# Mutating a nanobody against a barstar family protein

The starting design was a nanobody modelled against a barstar family protein from Intrasporangiaceae. All structures and binding effects here were computed, and none was measured.

Target sequence: MTTVLGPDTEIAPLVRSLRADGRVDLVPAGIDKAETLARFGEALGFPDWYGLNYDAMFDCLLQHVHGVDGVVHLVWDGTAPLRAEHPDVYEMVLRILGDAEEEKPHLRVTVVDR

Starting nanobody: QVQLVESGGGLVQAGGSLRLSCAASERVQYADSMGWFRQAPGKEREFVAAIRVSGGSTDYADSVKGRFTISRDNNKNTISLQMNSLKPEDTAVYYCAANFDSDDSTNPEYYKHWGQGTQVTVSS

Backbone model:
Amino acid sequence: MTTVLGPDTEIAPLVRSLRADGRVDLVPAGIDKAETLARFGEALGFPDWYGLNYDAMFDCLLQHVHGVDGVVHLVWDGTAPLRAEHPDVYEMVLRILGDAEEEKPHLRVTVVDR
Amino acid sequence: QVQLVESGGGLVQAGGSLRLSCAASERVQYADSMGWFRQAPGKEREFVAAIRVSGGSTDYADSVKGRFTISRDNNKNTISLQMNSLKPEDTAVYYCAANFDSDDSTNPEYYKHWGQGTQVTVSS
Repeated sequence: MTTVLGPDTEIAPLVRSLRADGRVDLVPAGIDKAETLARFGEALGFPDWYGLNYDAMFDCLLQHVHGVDGVVHLVWDGTAPLRAEHPDVYEMVLRILGDAEEEKPHLRVTVVDR
Repeated sequence: QVQLVESGGGLVQAGGSLRLSCAASERVQYADSMGWFRQAPGKEREFVAAIRVSGGSTDYADSVKGRFTISRDNNKNTISLQMNSLKPEDTAVYYCAANFDSDDSTNPEYYKHWGQGTQVTVSS
């Protein structure tokens, strides 16, 4: 189940807390669909064939966490501007992250709505 | 794999109605949009209607506005096209399609996945 934190969240303490429990992947939100998908690819090291679409993001995210021992914390940070200007993009990425959590129980997603 | 299967086509008199359905693979939940396009003999495939997967907003070609309604059944990954007040000019093969590539829901170039089509014939 994806956790959504409010705008007063301090990223450095959050990341430190999560690192005590597992690996932390930090992904900054983009301002639109293209930048958001690119930021996931860059932050998580998606392969060259990543097609910068939602379907490819889901597949690459599952591969990113496949076979990893222990908890993987994914922090999607800075989503408030995206949610305001491109709510359809925000909602689809949130759905993809939630679906990935359901598929891979060791993946835990935190969204920071700032 | 994305699969799309249309149904509901047929022969109808002008002024009549038909409802088309498209059964789609579960992966269409990650599409930008799904849509209906049509092609009459000797003409290029043209946009009819689209629905965005996220948010559910719709777009229609001017020639069908007010007569056609696109809808999506989230529980069954099905989209439908209710076609009312049909005209002979609506005669075409209707294709269901899915767009994973662009927020532009009306441009057929962004739709890379297509059904085999269903014939709609409107007699005068």

Numbering is sequential along each chain, with no antibody scheme applied.

The nanobody sat mainly on helices. In CDR1, Tyr30 lay against target Tyr54, Asp55, Phe58 and Ile96 and hydrogen-bonded to Asp99. Arg27 formed salt bridges with target Asp55 and Asp59, Asp32 paired with target Lys33, and Gln29 hydrogen-bonded to target Arg95. In CDR2, Val53 and Ser54 met target Met92, with Ser54 also reaching Asp88. CDR3 rested Phe100 on target Asp55.

Each mutant was made from, and compared with, the best design so far, called the incumbent.

## Ser54Val and Gly55Phe

Owing to Ser54Val and Gly55Phe, the predicted complex strengthened. Val54 gave up serine's hydrogen bond to the backbone of target Asp88 but still lay against Asp88 and Met92, while binder Val53 lost its Met92 contact. Where glycine had only grazed the target, Phe55 covered Pro87, Asp88 and Glu91. Added nonpolar contact plausibly outweighed the losses, though neither mutation was tested alone. Both were carried forward.

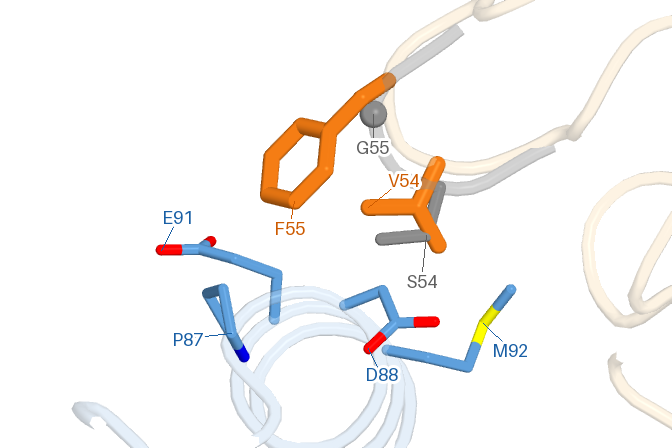
Ser54Val and Gly55Phe beside target Pro87, Asp88, Glu91 and Met92, with old side chains gray, new ones orange and target residues blue. The close-ups each come from a single predicted structure, whose polar contacts are dashed; the description keeps to bonds found in a majority of the models.

## Tyr30Asn

In silico, Tyr30Asn lowered the expected affinity sharply, and no reliable binding pose emerged. Tyrosine had reached target Tyr54, Phe58 and Ile96, a hydrophobic group that the short, polar asparagine was probably unable to cover. Tyr30 stayed.

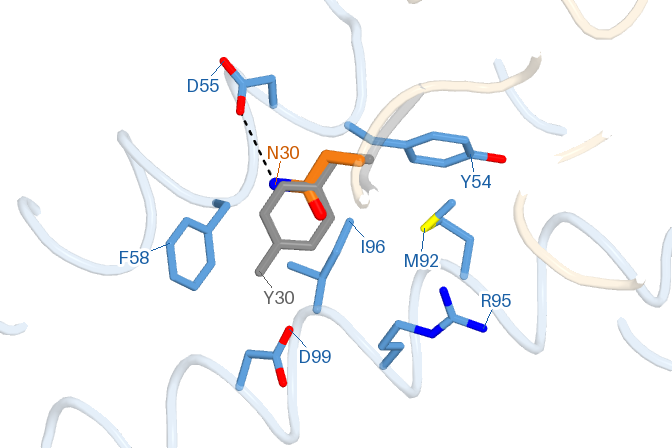
Tyr30Asn among target Tyr54, Asp55, Phe58, Ile96 and Asp99.

## Tyr30Phe and Asp101Gly

Relative to the incumbent, Tyr30Phe with Asp101Gly was predicted to disfavor complex formation strongly, leaving the pose uncertain. Phenylalanine kept the ring but lacked the hydroxyl for bonding to target Asp99. Asp101 had only brushed target Lys33, although glycine can loosen a loop. The loss could not be assigned to either mutation, and both were dropped.

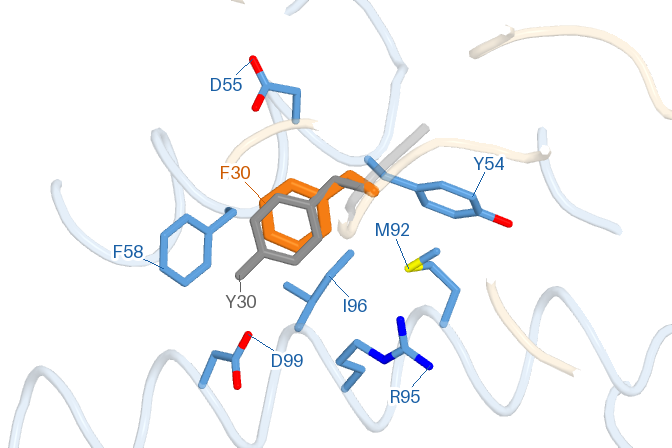
Tyr30Phe with target Tyr54, Phe58, Ile96 and Asp99.

## Gln29Arg

With Gln29Arg in place, predicted binding rose. This CDR1 position kept its backbone hydrogen bond to target Arg95, and the longer side chain now lay along Arg95 and formed a salt bridge with Asp99. Those gains apparently outweighed having like charges close together. This mutant became the incumbent.

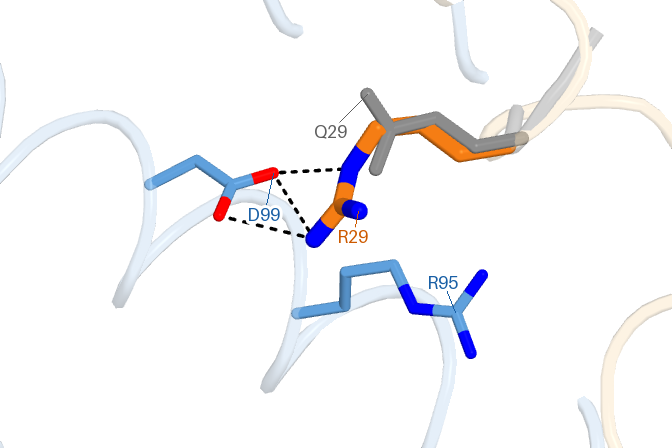
Gln29Arg next to target Arg95 and Asp99.

## Phe55Tyr

Introduced into the binder, Phe55Tyr compromised the predicted affinity. Tyrosine kept the packing against target Pro87, Asp88 and Glu91 and even added a hydrogen bond to the Pro87 backbone, so the contacts did not explain the decline. Possibly the hydroxyl cost more to strip of water than its bond repaid. Phe55 remained.

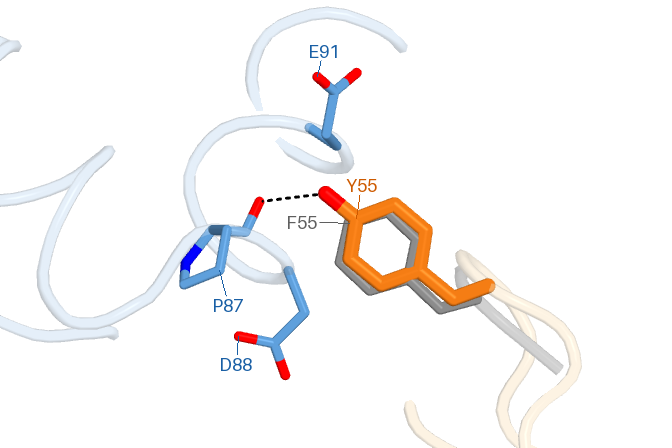
Phe55Tyr against target Pro87, Asp88 and Glu91.

## Tyr30Leu and Val54Asn

In simulations, the mutant with Tyr30Leu and Val54Asn bound far less favorably than the incumbent and had no dependable pose. Leucine removed the flat ring lying against target Phe58 and Ile96, while asparagine replaced the valine beside target Met92 with a polar group. Either could have hurt, and neither was kept.

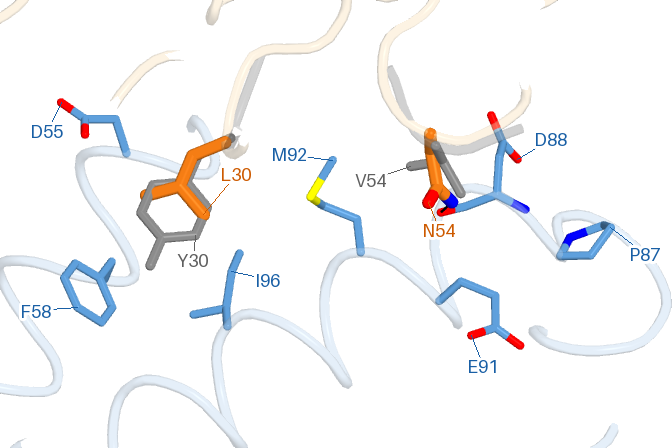
Tyr30Leu and Val54Asn with target Phe58, Asp88, Met92 and Ile96.

## Val54Ser, Phe55Asp, Ser105Pro and Glu109Ser

Owing to Val54Ser, Phe55Asp, Ser105Pro and Glu109Ser, the modelled complex weakened greatly and its arrangement became unclear. CDR2 lost its nonpolar pair and gained an acid where the ring had faced target Asp88 and Glu91, making repulsion a reasonable suspect. The two CDR3 positions had lacked steady target contact, but could have affected loop shape. The set was discarded.

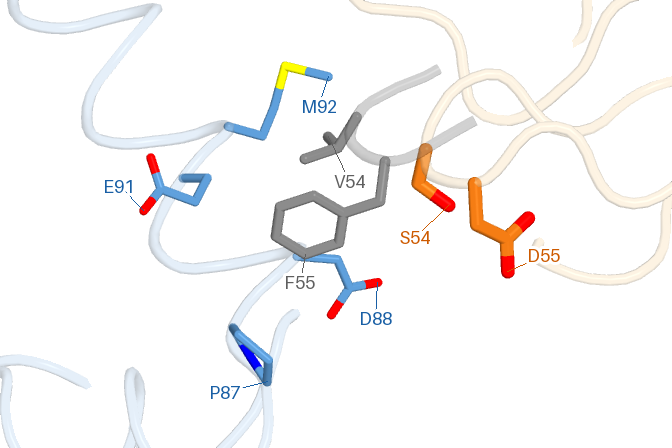
Val54Ser and Phe55Asp near target Pro87, Asp88, Glu91 and Met92.

## Arg27Gln, Tyr30Val, Phe55Leu and Ser102Glu

In silico, Arg27Gln, Tyr30Val, Phe55Leu and Ser102Glu together cut the expected affinity steeply, with no trustworthy pose. Glutamine could not reproduce the salt bridges to target Asp55 and Asp59, and the rings at binder positions 30 and 55 were both gone. Ser102 had merely skimmed target Lys33. No single cause could be isolated, and the incumbent stood.

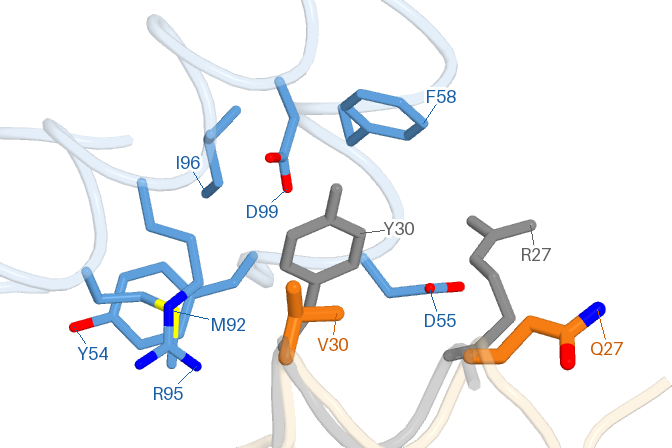
Tyr30Val and Arg27Gln, laid onto the earlier design's pose, with target Asp55, Phe58 and Ile96.

## Arg29Lys, Tyr30Trp, Ala31Val and Asp32Ser

Relative to the incumbent, Arg29Lys, Tyr30Trp, Ala31Val and Asp32Ser seemed to disfavor the computed complex heavily, and the pose was unresolved. Lysine kept the charge that had paired with target Asp99, but serine gave up the one paired with Lys33. Tryptophan and valine added bulk, the latter where alanine had lightly touched target Met92. Crowding or the lost charge might have been responsible. None was retained.

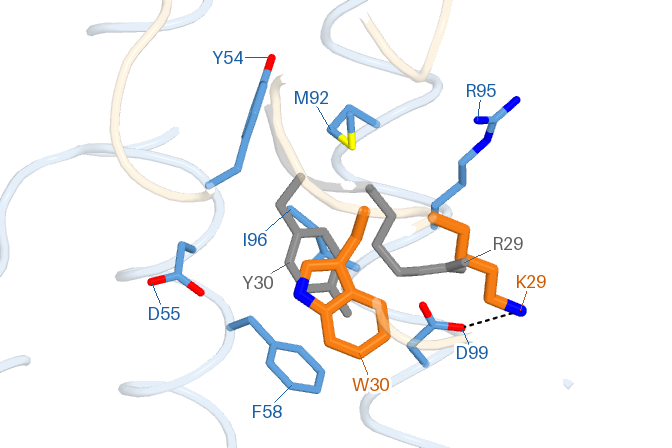
Tyr30Trp and Arg29Lys near target Phe58, Arg95, Ile96 and Asp99.

## Arg27His, Phe55Leu, Phe100Pro and Asp101Gly

With Arg27His, Phe55Leu, Phe100Pro and Asp101Gly in place, predicted binding fell a long way and no convincing pose was found. Histidine, shorter and mostly neutral, was an unlikely substitute for arginine at target Asp55 and Asp59. The rings covering target Pro87 and Asp55 disappeared too, and proline next to glycine may have reshaped CDR3. All four were dropped, their individual effects unknown.

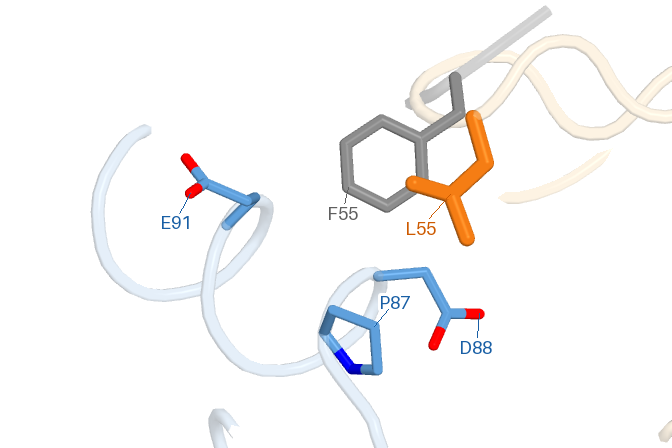
Phe55Leu beside target Pro87, Asp88 and Glu91.

## Arg29Leu and Phe100Ile

Introduced together, Arg29Leu and Phe100Ile severely compromised the predicted affinity. Leu29 lost the contacts with target Arg95 and Asp99 and only grazed Asp55. Ile100 left target Asp55 to lie against Asn53, hydrogen-bonding through its backbone to Lys33.

Elsewhere, binder Tyr30 and Val53 gained contact with target Met92, and Tyr30 gained a backbone hydrogen bond to target Asp55 while Arg27 lost its bond to that residue's backbone. This suggested a shifted pose whose new contacts did not replace the old. The incumbent was kept.

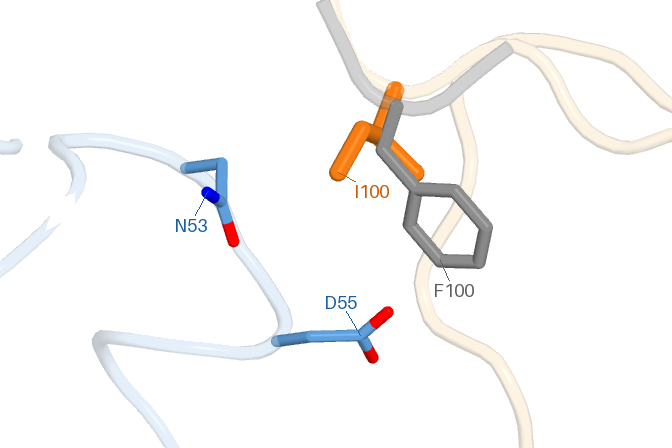
Phe100Ile near target Asn53 and Asp55.

## Tyr110Pro

In simulations, the Tyr110Pro mutant bound about as favorably as the incumbent. Neither residue at this CDR3 position touched the target steadily, which may explain why so drastic a swap was tolerated. It was not adopted.

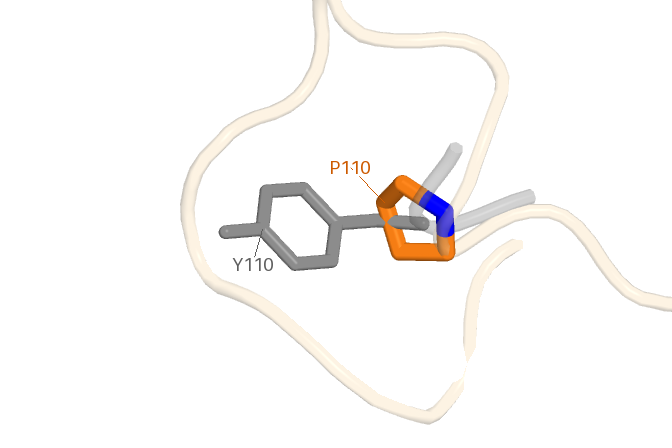
Tyr110Pro, with no target residue close enough to draw.

## Ser102Phe

Owing to Ser102Phe, the predicted complex weakened markedly. Like serine, the ring made only glancing contact with target Lys33, but binder Asp103 now sat near target Asp88. A displaced CDR3 may have brought these acids together, though the contacts explained little of so large a loss. Ser102 stayed.

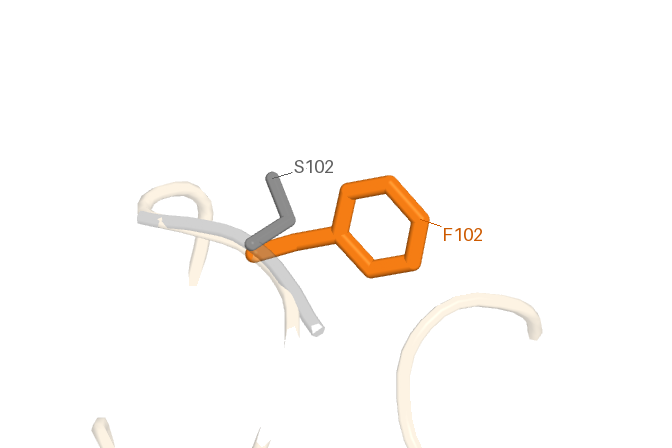
Ser102Phe, with no target residue within drawing range.

## Arg29Phe

In silico, Arg29Phe lowered the expected affinity substantially. The backbone hydrogen bond to target Arg95 survived, but the packing along Arg95 and the salt bridge with Asp99 did not. Removing the like-charge pairing was apparently little compensation, suggesting that this charged patch suited a polar side chain. Arg29 was retained.

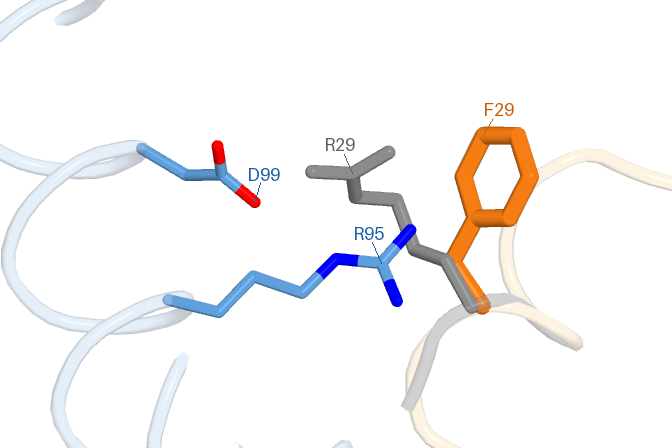
Arg29Phe facing target Arg95 and Asp99.

## Val28Thr

Relative to the incumbent, Val28Thr seemed to leave predicted complex formation essentially unaffected. The two side chains have similar shapes, and neither made lasting target contact from this spot in CDR1. Valine stayed.

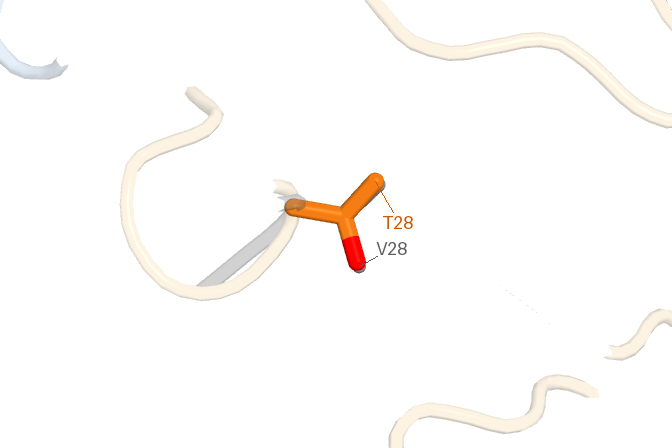
Val28Thr, with no target residue near enough to show.

## Tyr30Phe, Met34Leu, Phe100Tyr and Glu109Lys

With Tyr30Phe, Met34Leu, Phe100Tyr and Glu109Lys in place, predicted binding rose. Phe30 lost the hydrogen bond to target Asp99 and the contact with Arg95, but still lay against Tyr54, Asp55, Phe58, Ile96 and Asp99. Tyr100 rested on target Asp55 as phenylalanine had. Binder positions 34 and 109 had no steady target contact before or after, although lysine might have suited the acidic target at a distance.

Binder Arg27 gained packing against target Phe58. Target Arg95 also changed partners, parting from Arg29 and gaining a hydrogen bond with the Val54 backbone. No mutation could be credited alone, and all four were carried forward. The Tyr30 hydroxyl was dispensable here, which cast suspicion on Asp101Gly in the earlier pairing, though the backgrounds differed.

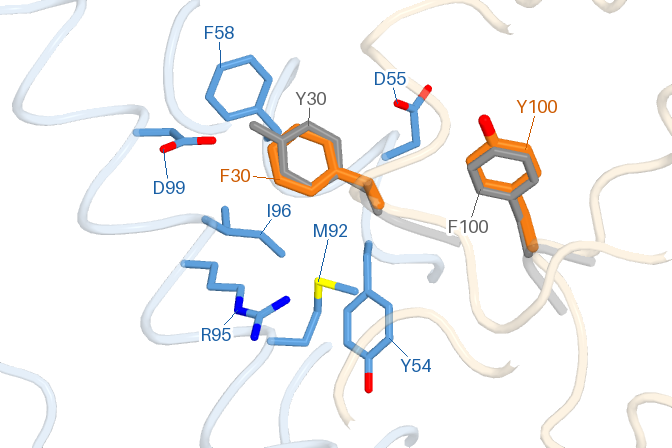
Tyr30Phe and Phe100Tyr with target Tyr54, Asp55, Phe58, Ile96 and Asp99.

## Tyr100Thr

Introduced into the new incumbent, Tyr100Thr badly compromised the predicted affinity. Threonine lost the packing on target Asp55 and only brushed Lys33 and Asn53. Binder Arg27 also lost target Phe58, Phe30 lost Asp99, and Val54 lost its bond to Arg95. The ring had probably helped seat the whole interface, and Tyr100 stayed.

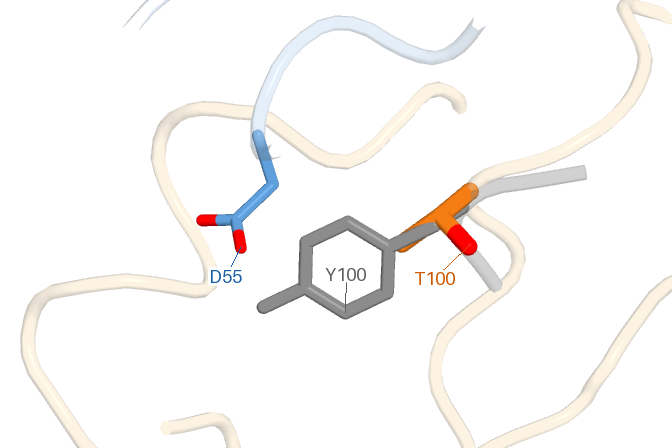
Tyr100Thr beside target Asp55.

## Phe30Thr

In simulations, the Phe30Thr mutant bound much less favorably than the incumbent, without a credible pose. Small, polar threonine presumably could not span target Tyr54, Phe58 and Ile96 as the ring had, echoing the asparagine result. Phe30 was kept.

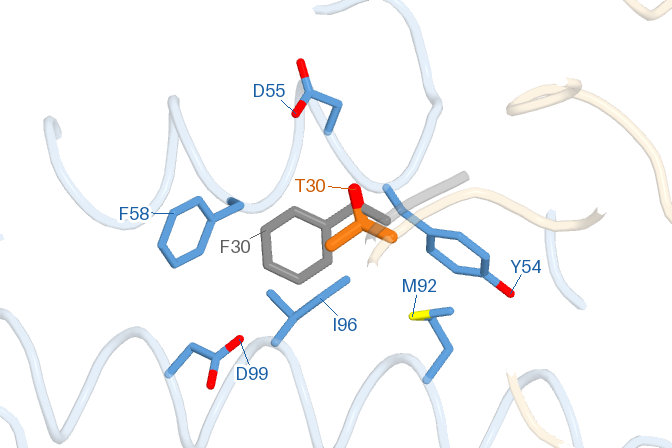
Phe30Thr among target Tyr54, Asp55, Phe58, Ile96 and Asp99.

## The best design and what the target wants

The best design carried Gln29Arg, Tyr30Phe, Met34Leu, Ser54Val, Gly55Phe, Phe100Tyr and Glu109Lys. It was predicted to bind far better than the start, with a confidently modelled interface.

Final nanobody: QVQLVESGGGLVQAGGSLRLSCAASERVRFADSLGWFRQAPGKEREFVAAIRVVFGSTDYADSVKGRFTISRDNNKNTISLQMNSLKPEDTAVYYCAANYDSDDSTNPKYYKHWGQGTQVTVSS

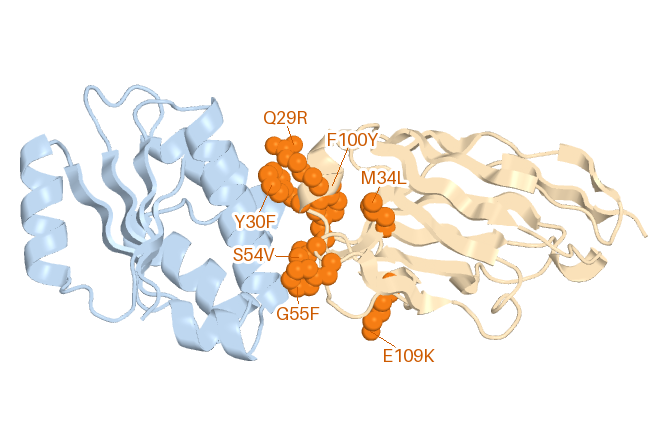
The whole final complex, with the target pale blue, the binder pale orange and side chains differing from the start as orange spheres.

The predictions favored phenylalanine or tyrosine at binder position 30, against target Tyr54, Phe58 and Ile96, and at position 100, over target Asp55. In CDR2, they favored valine at 54 beside target Met92, together with phenylalanine rather than tyrosine at 55, over target Pro87, Asp88 and Glu91.

Around these sat complementary charges: binder Arg27 for target Asp55 and Asp59, Arg29 for Asp99, and Asp32 for Lys33. Of these, only Arg29 was tested alone.

The predictions argued against small polar residues at binder positions 30 and 100, and against phenylalanine at 29 or 102. More tentatively, since these came only in combinations, they disfavored aliphatic residues in place of the interface rings, tryptophan at 30, an acid at 55 and glycine at 101.